# Side-chain swaps in a nanobody against a 2'-5' RNA ligase

An aspartate sits in a loop just past a hydrophobic stretch of strand, putting a negative charge beside a greasy surface. It marks this site on the 2'-5' RNA ligase from Actinomycetes. All structures and outcomes here are computed predictions rather than measurements, so real binding may differ.

Target: MRRHLSIALRGPAAEPLERLRQVWDPRMADVVPAHVTLVYPEETLDESLLLERAESRFGEQPPFRLSLGGVFAMDGGVFVRVLDVDGAWAGLRRLLLAPPMVPVDFPPHVTIAHPRTSAQGARCHAALAGRELAGEFRVKEIQFTETGAGSFSVLRQFCLGSARTVSGGADRLQGRFLQ

Starting nanobody: EVQLVESGGGLVQAGGSLRLFCAASGFTFPSYKMAWLRQAPGKRREWVADINIFGNPNYADSVKDRFTISRDNAKNTVSLQMNSLKPEDTAIYFCARRGGQGDRFIARGEEDYDYWGQGTQVTVSS

The predicted pose of the binder on its target:
């Protein structure tokens, strides 16, 4: 089981993206919704410290913007670039991944087709190469998620700008999101 | 068929420099993260450096500020400039292609690479 800090992409602006994910990677799309990873488990030396920092910082972080950009291929998968419009994605990473954490440099992105769950990466890239996707998202919450063995769970949800987690029953929403 | 061929290894005195090269063929090289790993006698392979499709490098703490990884997408090559070499840098150096490991986008374990070269020996004498 792998645990991430993650930003779910929701609302009408996500519908075109979810349609592409359903076509090119239905196995992934049926389990986990479109999202932008904020922190990977490989960067997390100490999970308790990560969550302590998240509790301290997410309450103070105003809601911020992410937007979609160009399609690119990487490592047999197909992804969409995400523009960190307000610099908040990078800013939160710097605060959360201060020592002793192990930050790695990677661009924010959304997965359309992943090589673990889809053999269609080459065909997907051929069909989508050169595209720029449209969509802007106001990020109001960040989730601590768990994935593995064909399952997806939200373990905790942090409301931005409130210093509180949303709903103590978030783990009962497995594979579903409520706003 | 995916092929990775390393070259540029050899014997060098401590404090010296070497440049390793990896020639890649049989795949869409610009779309893959590439790495150098090394194996000292009697030890497991360890990650040394990687470079993503955007040209952004990452380094193990033991080689940071001494080694520089780079890629040339026009020539399908990866190189590793190794400066200020130490006896503990003695190892077989392998070029590797990043495989798809699900949500392990940034993972660096030996299992996260799907193709390997045969390696090139680097020996640093005191």
């Amino acid at each position: 089981m792998r645990r991430h800090l993650s930003i779910a992409l929701r609302g009408p602006a996500a519908e075109p993206l979810e349609r592409l994910r359903q076509v090119w990677d239905p196995r992934m799309a049926d389990v986990v919704p479109a999202h932008v990873t904020l922190v990977y488990p490989e960067e997390t030396l100490d999970e308790s410290l990560l969550l302590e920092r998240a509790e301290s910082r997410f309450g103070e972080q105003p809601p911020f913007r992410l937007s979609l950009g160009g399609v690119f291929a990487m490592d047999g998968g197909v992804f969409v670039r995400v523009l960190d419009v307000d610099g908040a994605w990078a800013g939160l990473r710097r605060l959360l991944l201060a020592p002793p954490m192990v930050p790695v440099d990677f661009p924010p992105h959304v997965t359309i087709a992943h090589p673990r769950t889809s053999a269609q990466g080459a065909r997907c890239h051929a069909a989508l190469a050169g595209r720029e996707l449209a969509g802007e998202f106001r990020v109001k919450e960040i989730q601590f998620t768990e994935t593995g063995a064909g399952s997806f769970s939200v373990l905790r949800q942090f409301c931005l700008g409130s210093a509180r987690t949303v709903s103590g029953g978030a783990d009962r929403l497995q594979g579903r999101f409520l706003q | 068929e995916v092929q990775l061929v390393e070259s540029g290894g050899g014997l060098v005195q401590a404090g010296g420099s070497l440049r390793l090269f990896c020639a890649a063929s049989g795949f869409t090289f610009p779309s893959y993260k590439m790495a150098w790993l090394r194996q000292a006698p009697g030890k497991r392979r360890e990650w040394v450096a990687d470079i993503n499709i955007f040209g952004n490098p990452n380094y193990a703490d033991s080689v940071k500020d001494r080694f520089t990884i780079s890629r040339d997408n026009a020539k399908n090559t990866v190189s590793l400039q190794m400066n200020s070499l130490k006896p503990e840098d003695t190892a077989i150096y392998f070029c590797a292609r990043r495989g798809g490991q699900g949500d392990r986008f940034i993972a660096r374990g030996e299992e996260d690479y799907d193709y390997w070269g045969q390696g090139t020996q680097v020996t640093v004498s005191s």

Numbering runs sequentially along each chain, without an antibody scheme. Every swap is in the binder, and each variant is built on and compared with the template, meaning the best design so far.

## CDR3 and the target's H114–R116 loop

G102S adds a small polar side chain to CDR3. The starting design has no reliable pose, so the glycine's contacts are unknown. The prediction is an improvement, and this variant becomes the template. Serine only grazes target H114 and R116, which hardly explains the gain, though it may steady the loop by being less flexible than glycine.

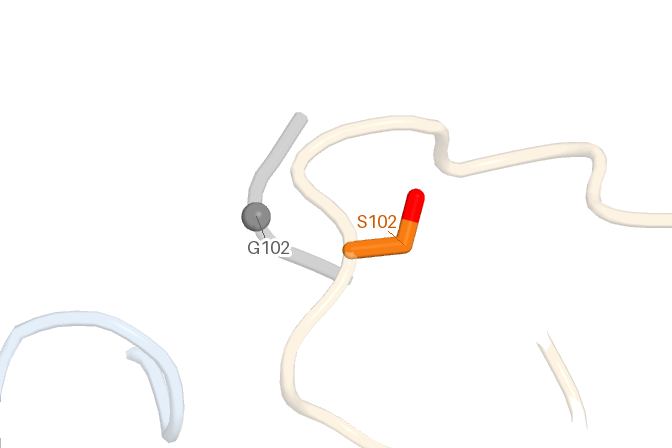
G102S, with the old residue gray and the new one orange; target residues are blue in these views, though none is close enough to draw here. Here and below, any dashes link polar atoms that lie close in one sampled model; the text follows the consensus of the predictions, so the two can differ.

## CDR1 and CDR2 beside target A73 and V104

S31F replaces a CDR1 serine that rests against target A73 and shares a backbone-to-backbone hydrogen bond with target D75. In silico, affinity declines sharply relative to the template. The binder can no longer be placed with confidence, perhaps because a bulky ring keeps the two backbones apart.

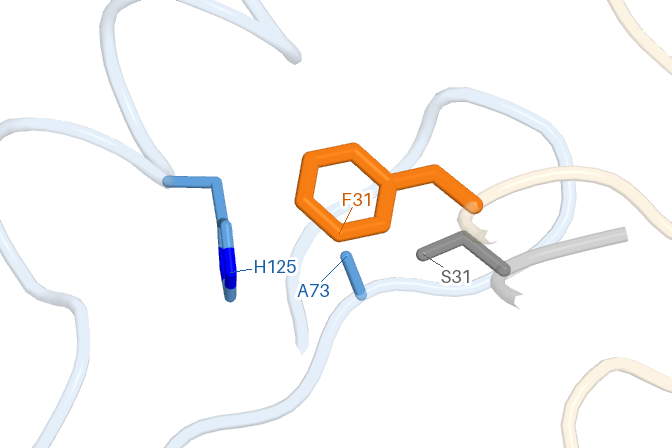
S31F beside target A73 and H125.

N58R puts a long, positive side chain in CDR2, where asparagine just brushes target V104. The predicted verdict is strongly unfavorable. No dependable pose emerges, but a charged group is plausibly a poor partner for valine.

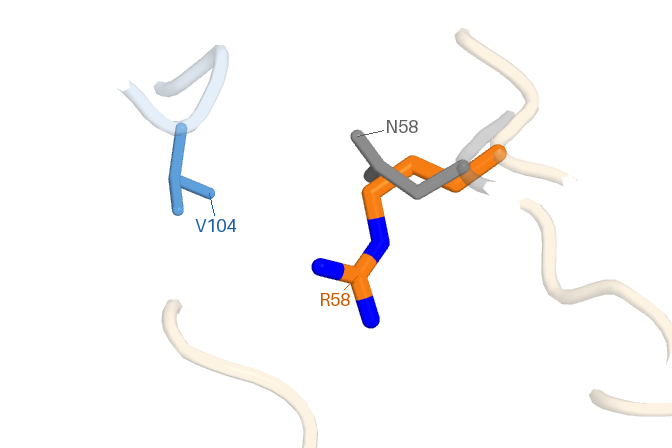
N58R beside target V104.

## The aromatic contacts and CDR3

Y32L/D103E changes two loops. Binder Y32 lies against target D75 and G76, while binder D103 forms salt bridges with target R2 and R116. The modelled result is a large regression from the template, with an uncertain pose. Losing the flat ring could be responsible, as could pushing the carboxylate out by one carbon, and the pair cannot separate the two.

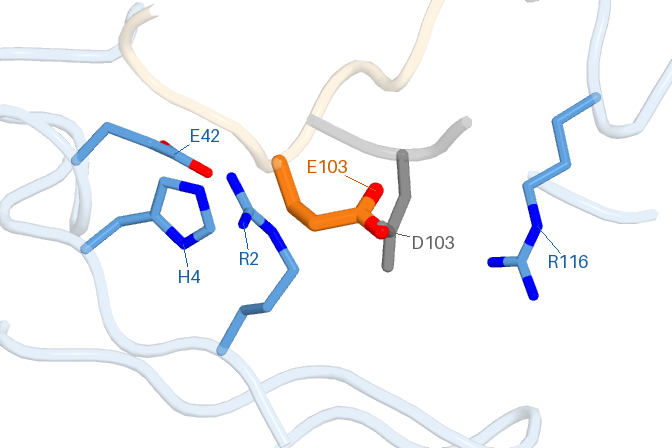
D103E with target R2, H4, E42 and R116.

F54I removes a CDR2 ring that nestles against target F72, R81 and P107. Computed affinity falls far below the template's. There are no trustworthy new contacts to inspect, but phenylalanine, arginine and proline all pair well with an aromatic face, which branched isoleucine probably cannot imitate.

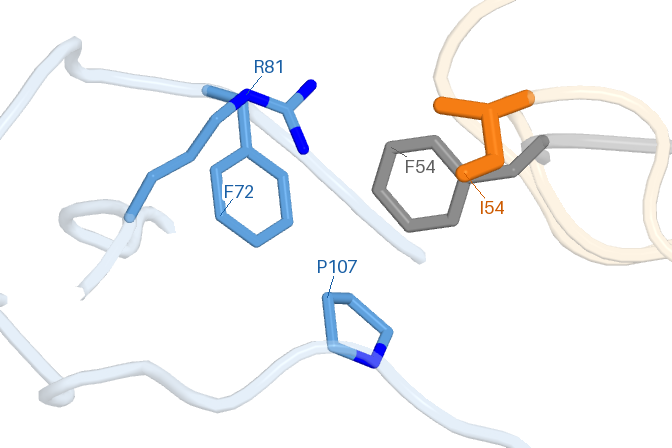
F54I with target F72, R81 and P107.

F54M/I106R exchanges the same ring for methionine and also replaces a CDR3 isoleucine that touches target E42, E43 and V104. The predicted verdict is again strongly unfavorable, and the pose is unresolved. Arginine might look like a match for two glutamates, but isoleucine may be using their carbon stems, together with the valine, as a nonpolar surface. Either swap could account for the loss.

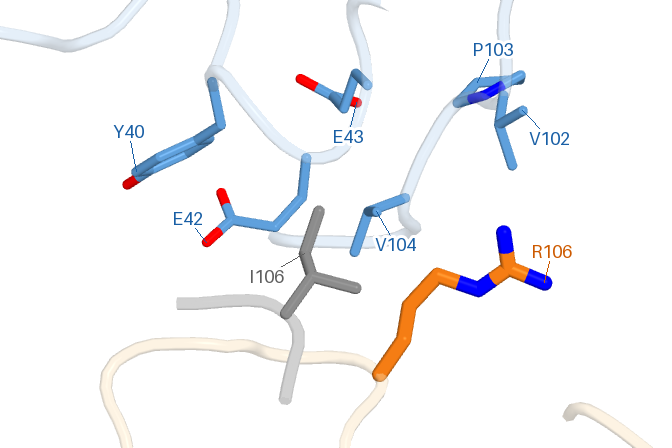
I106R among target Y40, E42, E43 and V102–V104.

Y32P puts proline where the binder's tyrosine meets target D75 and G76. The prediction is a major step back from the template, without a credible pose. Proline removes the aromatic ring and restricts the backbone, so it may also distort the neighboring hydrogen bonds to target D75.

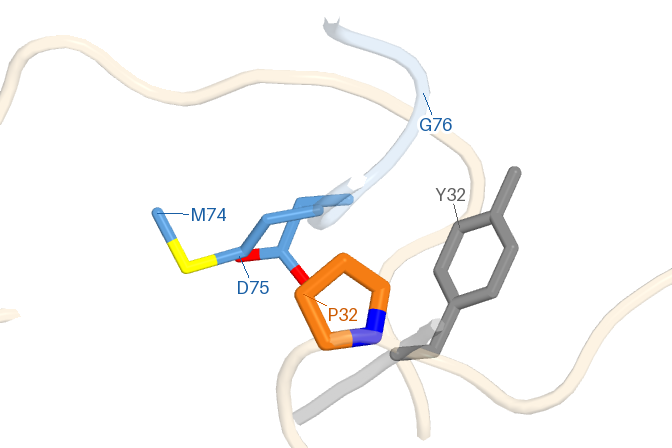
Y32P with target M74, D75 and G76.

I106V trims one carbon from the side chain contacting target E42, E43 and V104. In silico, affinity declines, although less steeply than in the preceding variants. Even this conservative swap leaves the pose uncertain, suggesting that the contact needs isoleucine's reach as well as its hydrophobicity.

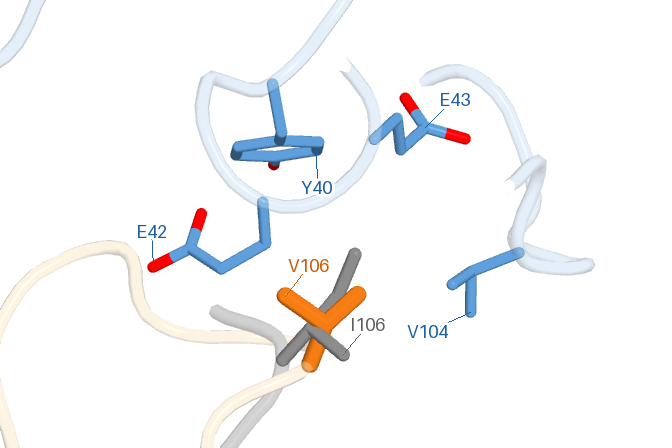
I106V with target Y40, E42, E43 and V104.

Y32T offers target D75 and G76 a short side chain with a hydroxyl in place of tyrosine. The computed verdict is strongly unfavorable, with no settled placement. A hydroxyl on a small, branched residue apparently cannot stand in for the broad ring.

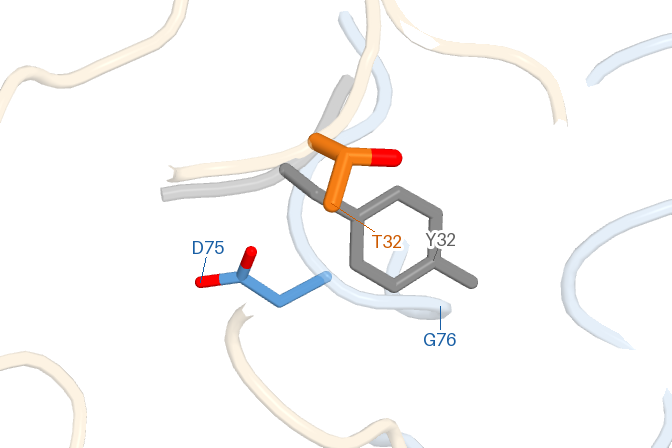
Y32T with target D75 and G76.

## Along the target's V104–D105 loop

N58M returns to the asparagine that skims target V104, on a template still carrying only G102S. The modelled result is an improvement, and the swap is carried forward. Methionine now packs against that valine, and binder N52 gains a hydrogen bond to the backbone of target D105. Since arginine is also long and fares badly here, the benefit probably comes from combining reach with a nonpolar tip.

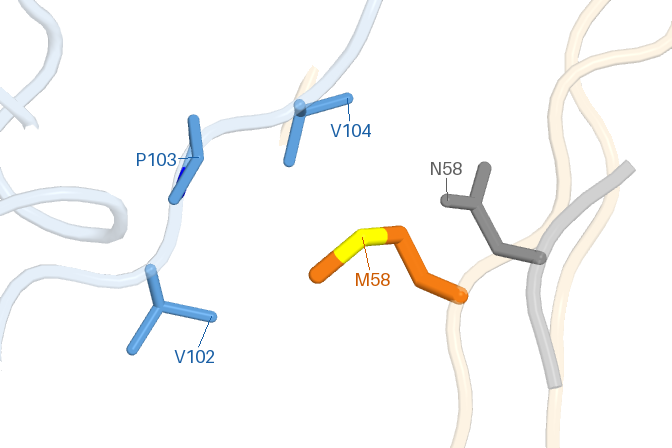
N58M with target V102, P103 and V104.

N56R/S102L replaces an asparagine that leans on target D105 and hydrogen-bonds to its backbone, along with the serine near target H114 and R116. Predicted affinity drops far below the template's, and no reliable pose remains. Arginine may break a short-range hydrogen bond, or leucine may be awkward at a spot with little to bury it. Neither effect is isolated.

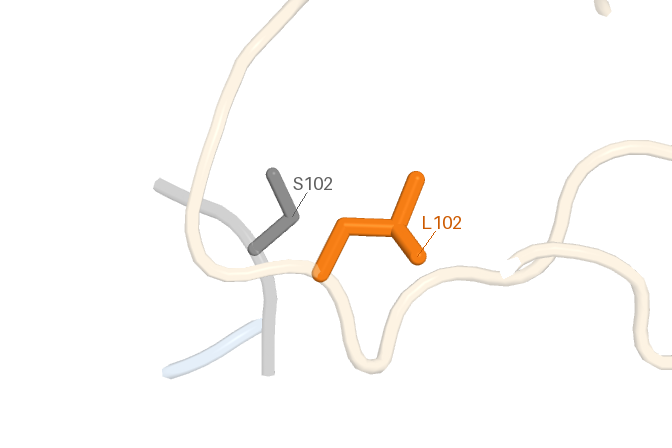
S102L, with no target residue near enough to draw.

## CDR1 along target A73–G76

S31E/Y32F changes the serine touching target A73 and D75 and removes the hydroxyl from the tyrosine against target D75 and G76. The predicted verdict is strongly favorable, and both swaps join the template. Binder E31 keeps the A73 contact and the backbone hydrogen bond, while binder F32 rests on D75.

These contacts change too little to explain so large a gain, and neither swap can take the credit alone. Still, the leucine, proline and threonine variants all lose ground, which fits a preference for a ring at position 32. Position 31 evidently need not be small, so the trouble with phenylalanine there may be its rigid, nonpolar bulk.

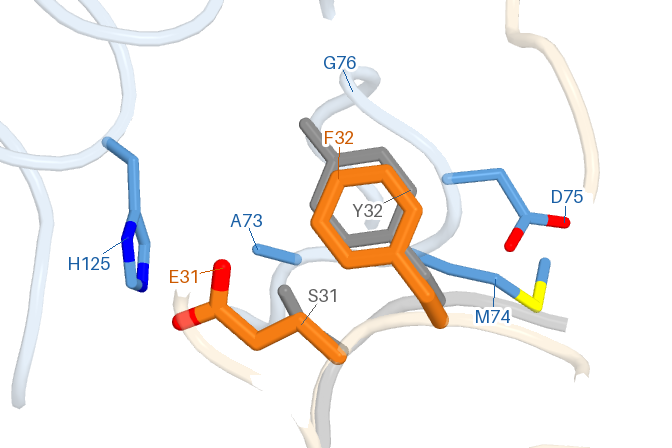
S31E/Y32F with target A73–G76 and H125.

## CDR3 between target R2 and E42

R104E reverses the charge of a binder arginine lying against target R2 and E42. The computed result is a large regression from the template. Glutamate forms a salt bridge with target R2, hydrogen-bonds to H4 and touches Y40, but it also sits close to the negative E42.

Elsewhere, some contacts appear while others go, including binder F54 against target M74 and the bond from binder N56 to the target D105 backbone. Charge repulsion and this rearrangement probably outweigh the new salt bridge.

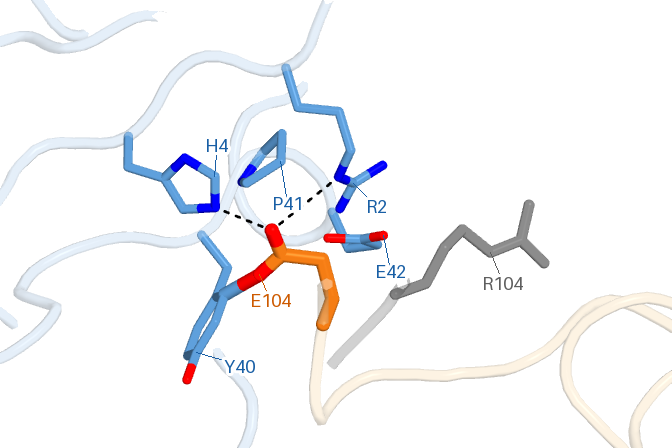
R104E with target R2, H4, Y40, P41 and E42.

R104H puts a shorter, mostly neutral ring in place of the same arginine beside target R2 and E42. In silico, affinity declines steeply. Histidine contacts target M74 and F79 instead, binder F54 loses M74, and binder N52 and N56 both lose their bonds to the target D105 backbone. Repulsion therefore cannot explain both swaps, and arginine's length and positive charge may together hold CDR3 in place.

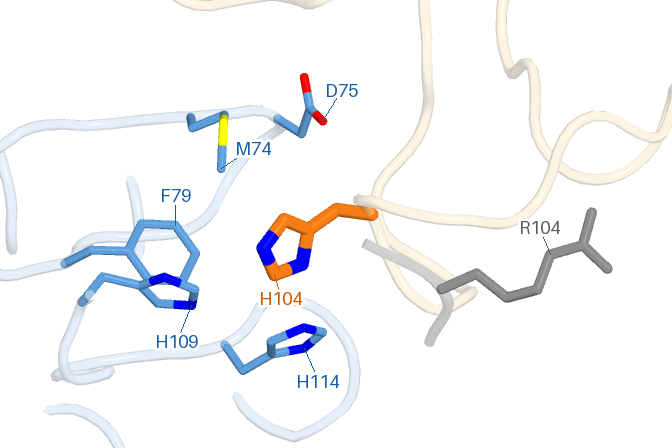
R104H with target M74, D75, F79, H109 and H114.

## Hydrogen bonds at target D105 and D75

N56I substitutes a similarly sized hydrophobic residue for the asparagine bonded to the backbone of target D105. The modelled verdict is strongly unfavorable. Isoleucine still touches D105, but its side chain cannot hydrogen-bond. Binder N52 loses its bond too, and binder F54 and R104 lose contact with target M74 and R2, respectively. The asparagine likely helps align CDR2, which also fits the N56R/S102L result.

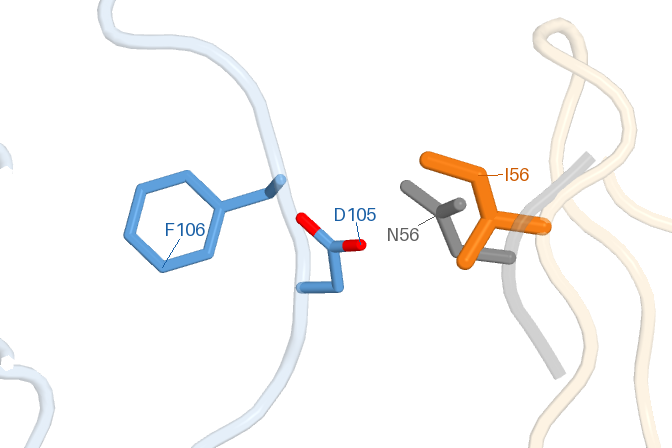
N56I with target D105 and F106.

K33S shortens a CDR1 lysine that hydrogen-bonds to target D75 through its own backbone. The prediction is an improvement on the template, and the swap is kept. Serine retains that bond and adds another to D75, while binder R108 now contacts target E42 and bonds to its backbone. Lysine has the complementary charge but shows no salt bridge here, so a short hydroxyl seems better placed to meet the aspartate.

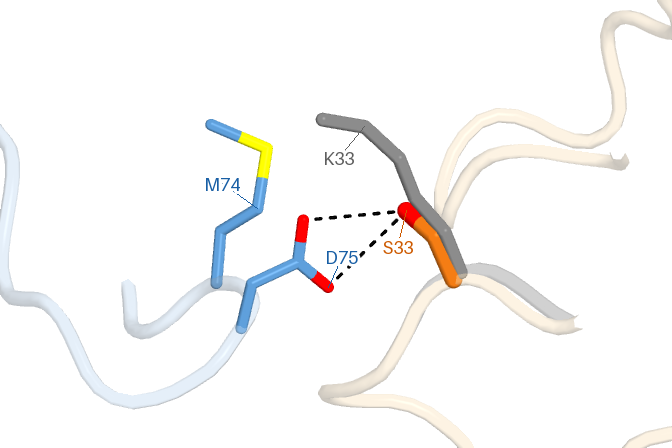
K33S with target M74 and D75.

## What this target wants from a binder

The best design overall carries S31E/Y32F/K33S/N58M/G102S and is predicted to bind far better than the start.

Final nanobody: EVQLVESGGGLVQAGGSLRLFCAASGFTFPEFSMAWLRQAPGKRREWVADINIFGNPMYADSVKDRFTISRDNAKNTVSLQMNSLKPEDTAIYFCARRGGQSDRFIARGEEDYDYWGQGTQVTVSS

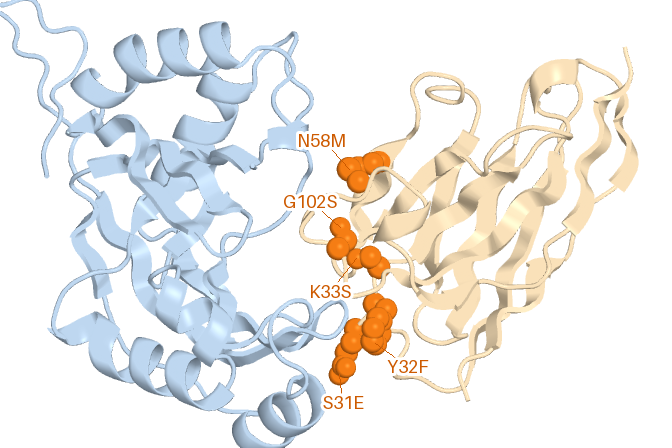
The whole final complex, with the target pale blue, the binder pale orange and side chains that differ from the start as orange spheres.

Around target D75, the predictions favor a close-fitting CDR1, with a backbone hydrogen bond from binder position 31, an aromatic ring at 32 and a small hydrogen-bonding residue at 33. E31 and F32 are supported as a pair.

In CDR2, they favor phenylalanine at 54 against target F72, M74 and P107, asparagines at 52 and 56 for the target D105 backbone, and methionine at 58 against target V104.

In CDR3, they favor serine over glycine at 102, arginine at 104 beside target R2 and E42, and isoleucine at 106 against target Y40, E42, E43 and V104. Binder F105 also sits among target Y40, M74, F106 and H109, although it, like binder N52, is never swapped.

The predictions argue against phenylalanine at binder position 31, losing the rings at 32 or 54, giving up the hydrogen bond at 56, arginine at 58, an acid or histidine at 104, and shortening 106. Across this site, they favor side chains that fit closely and preserve the hydrogen bonds to the target's backbone over those that simply offer an opposite charge.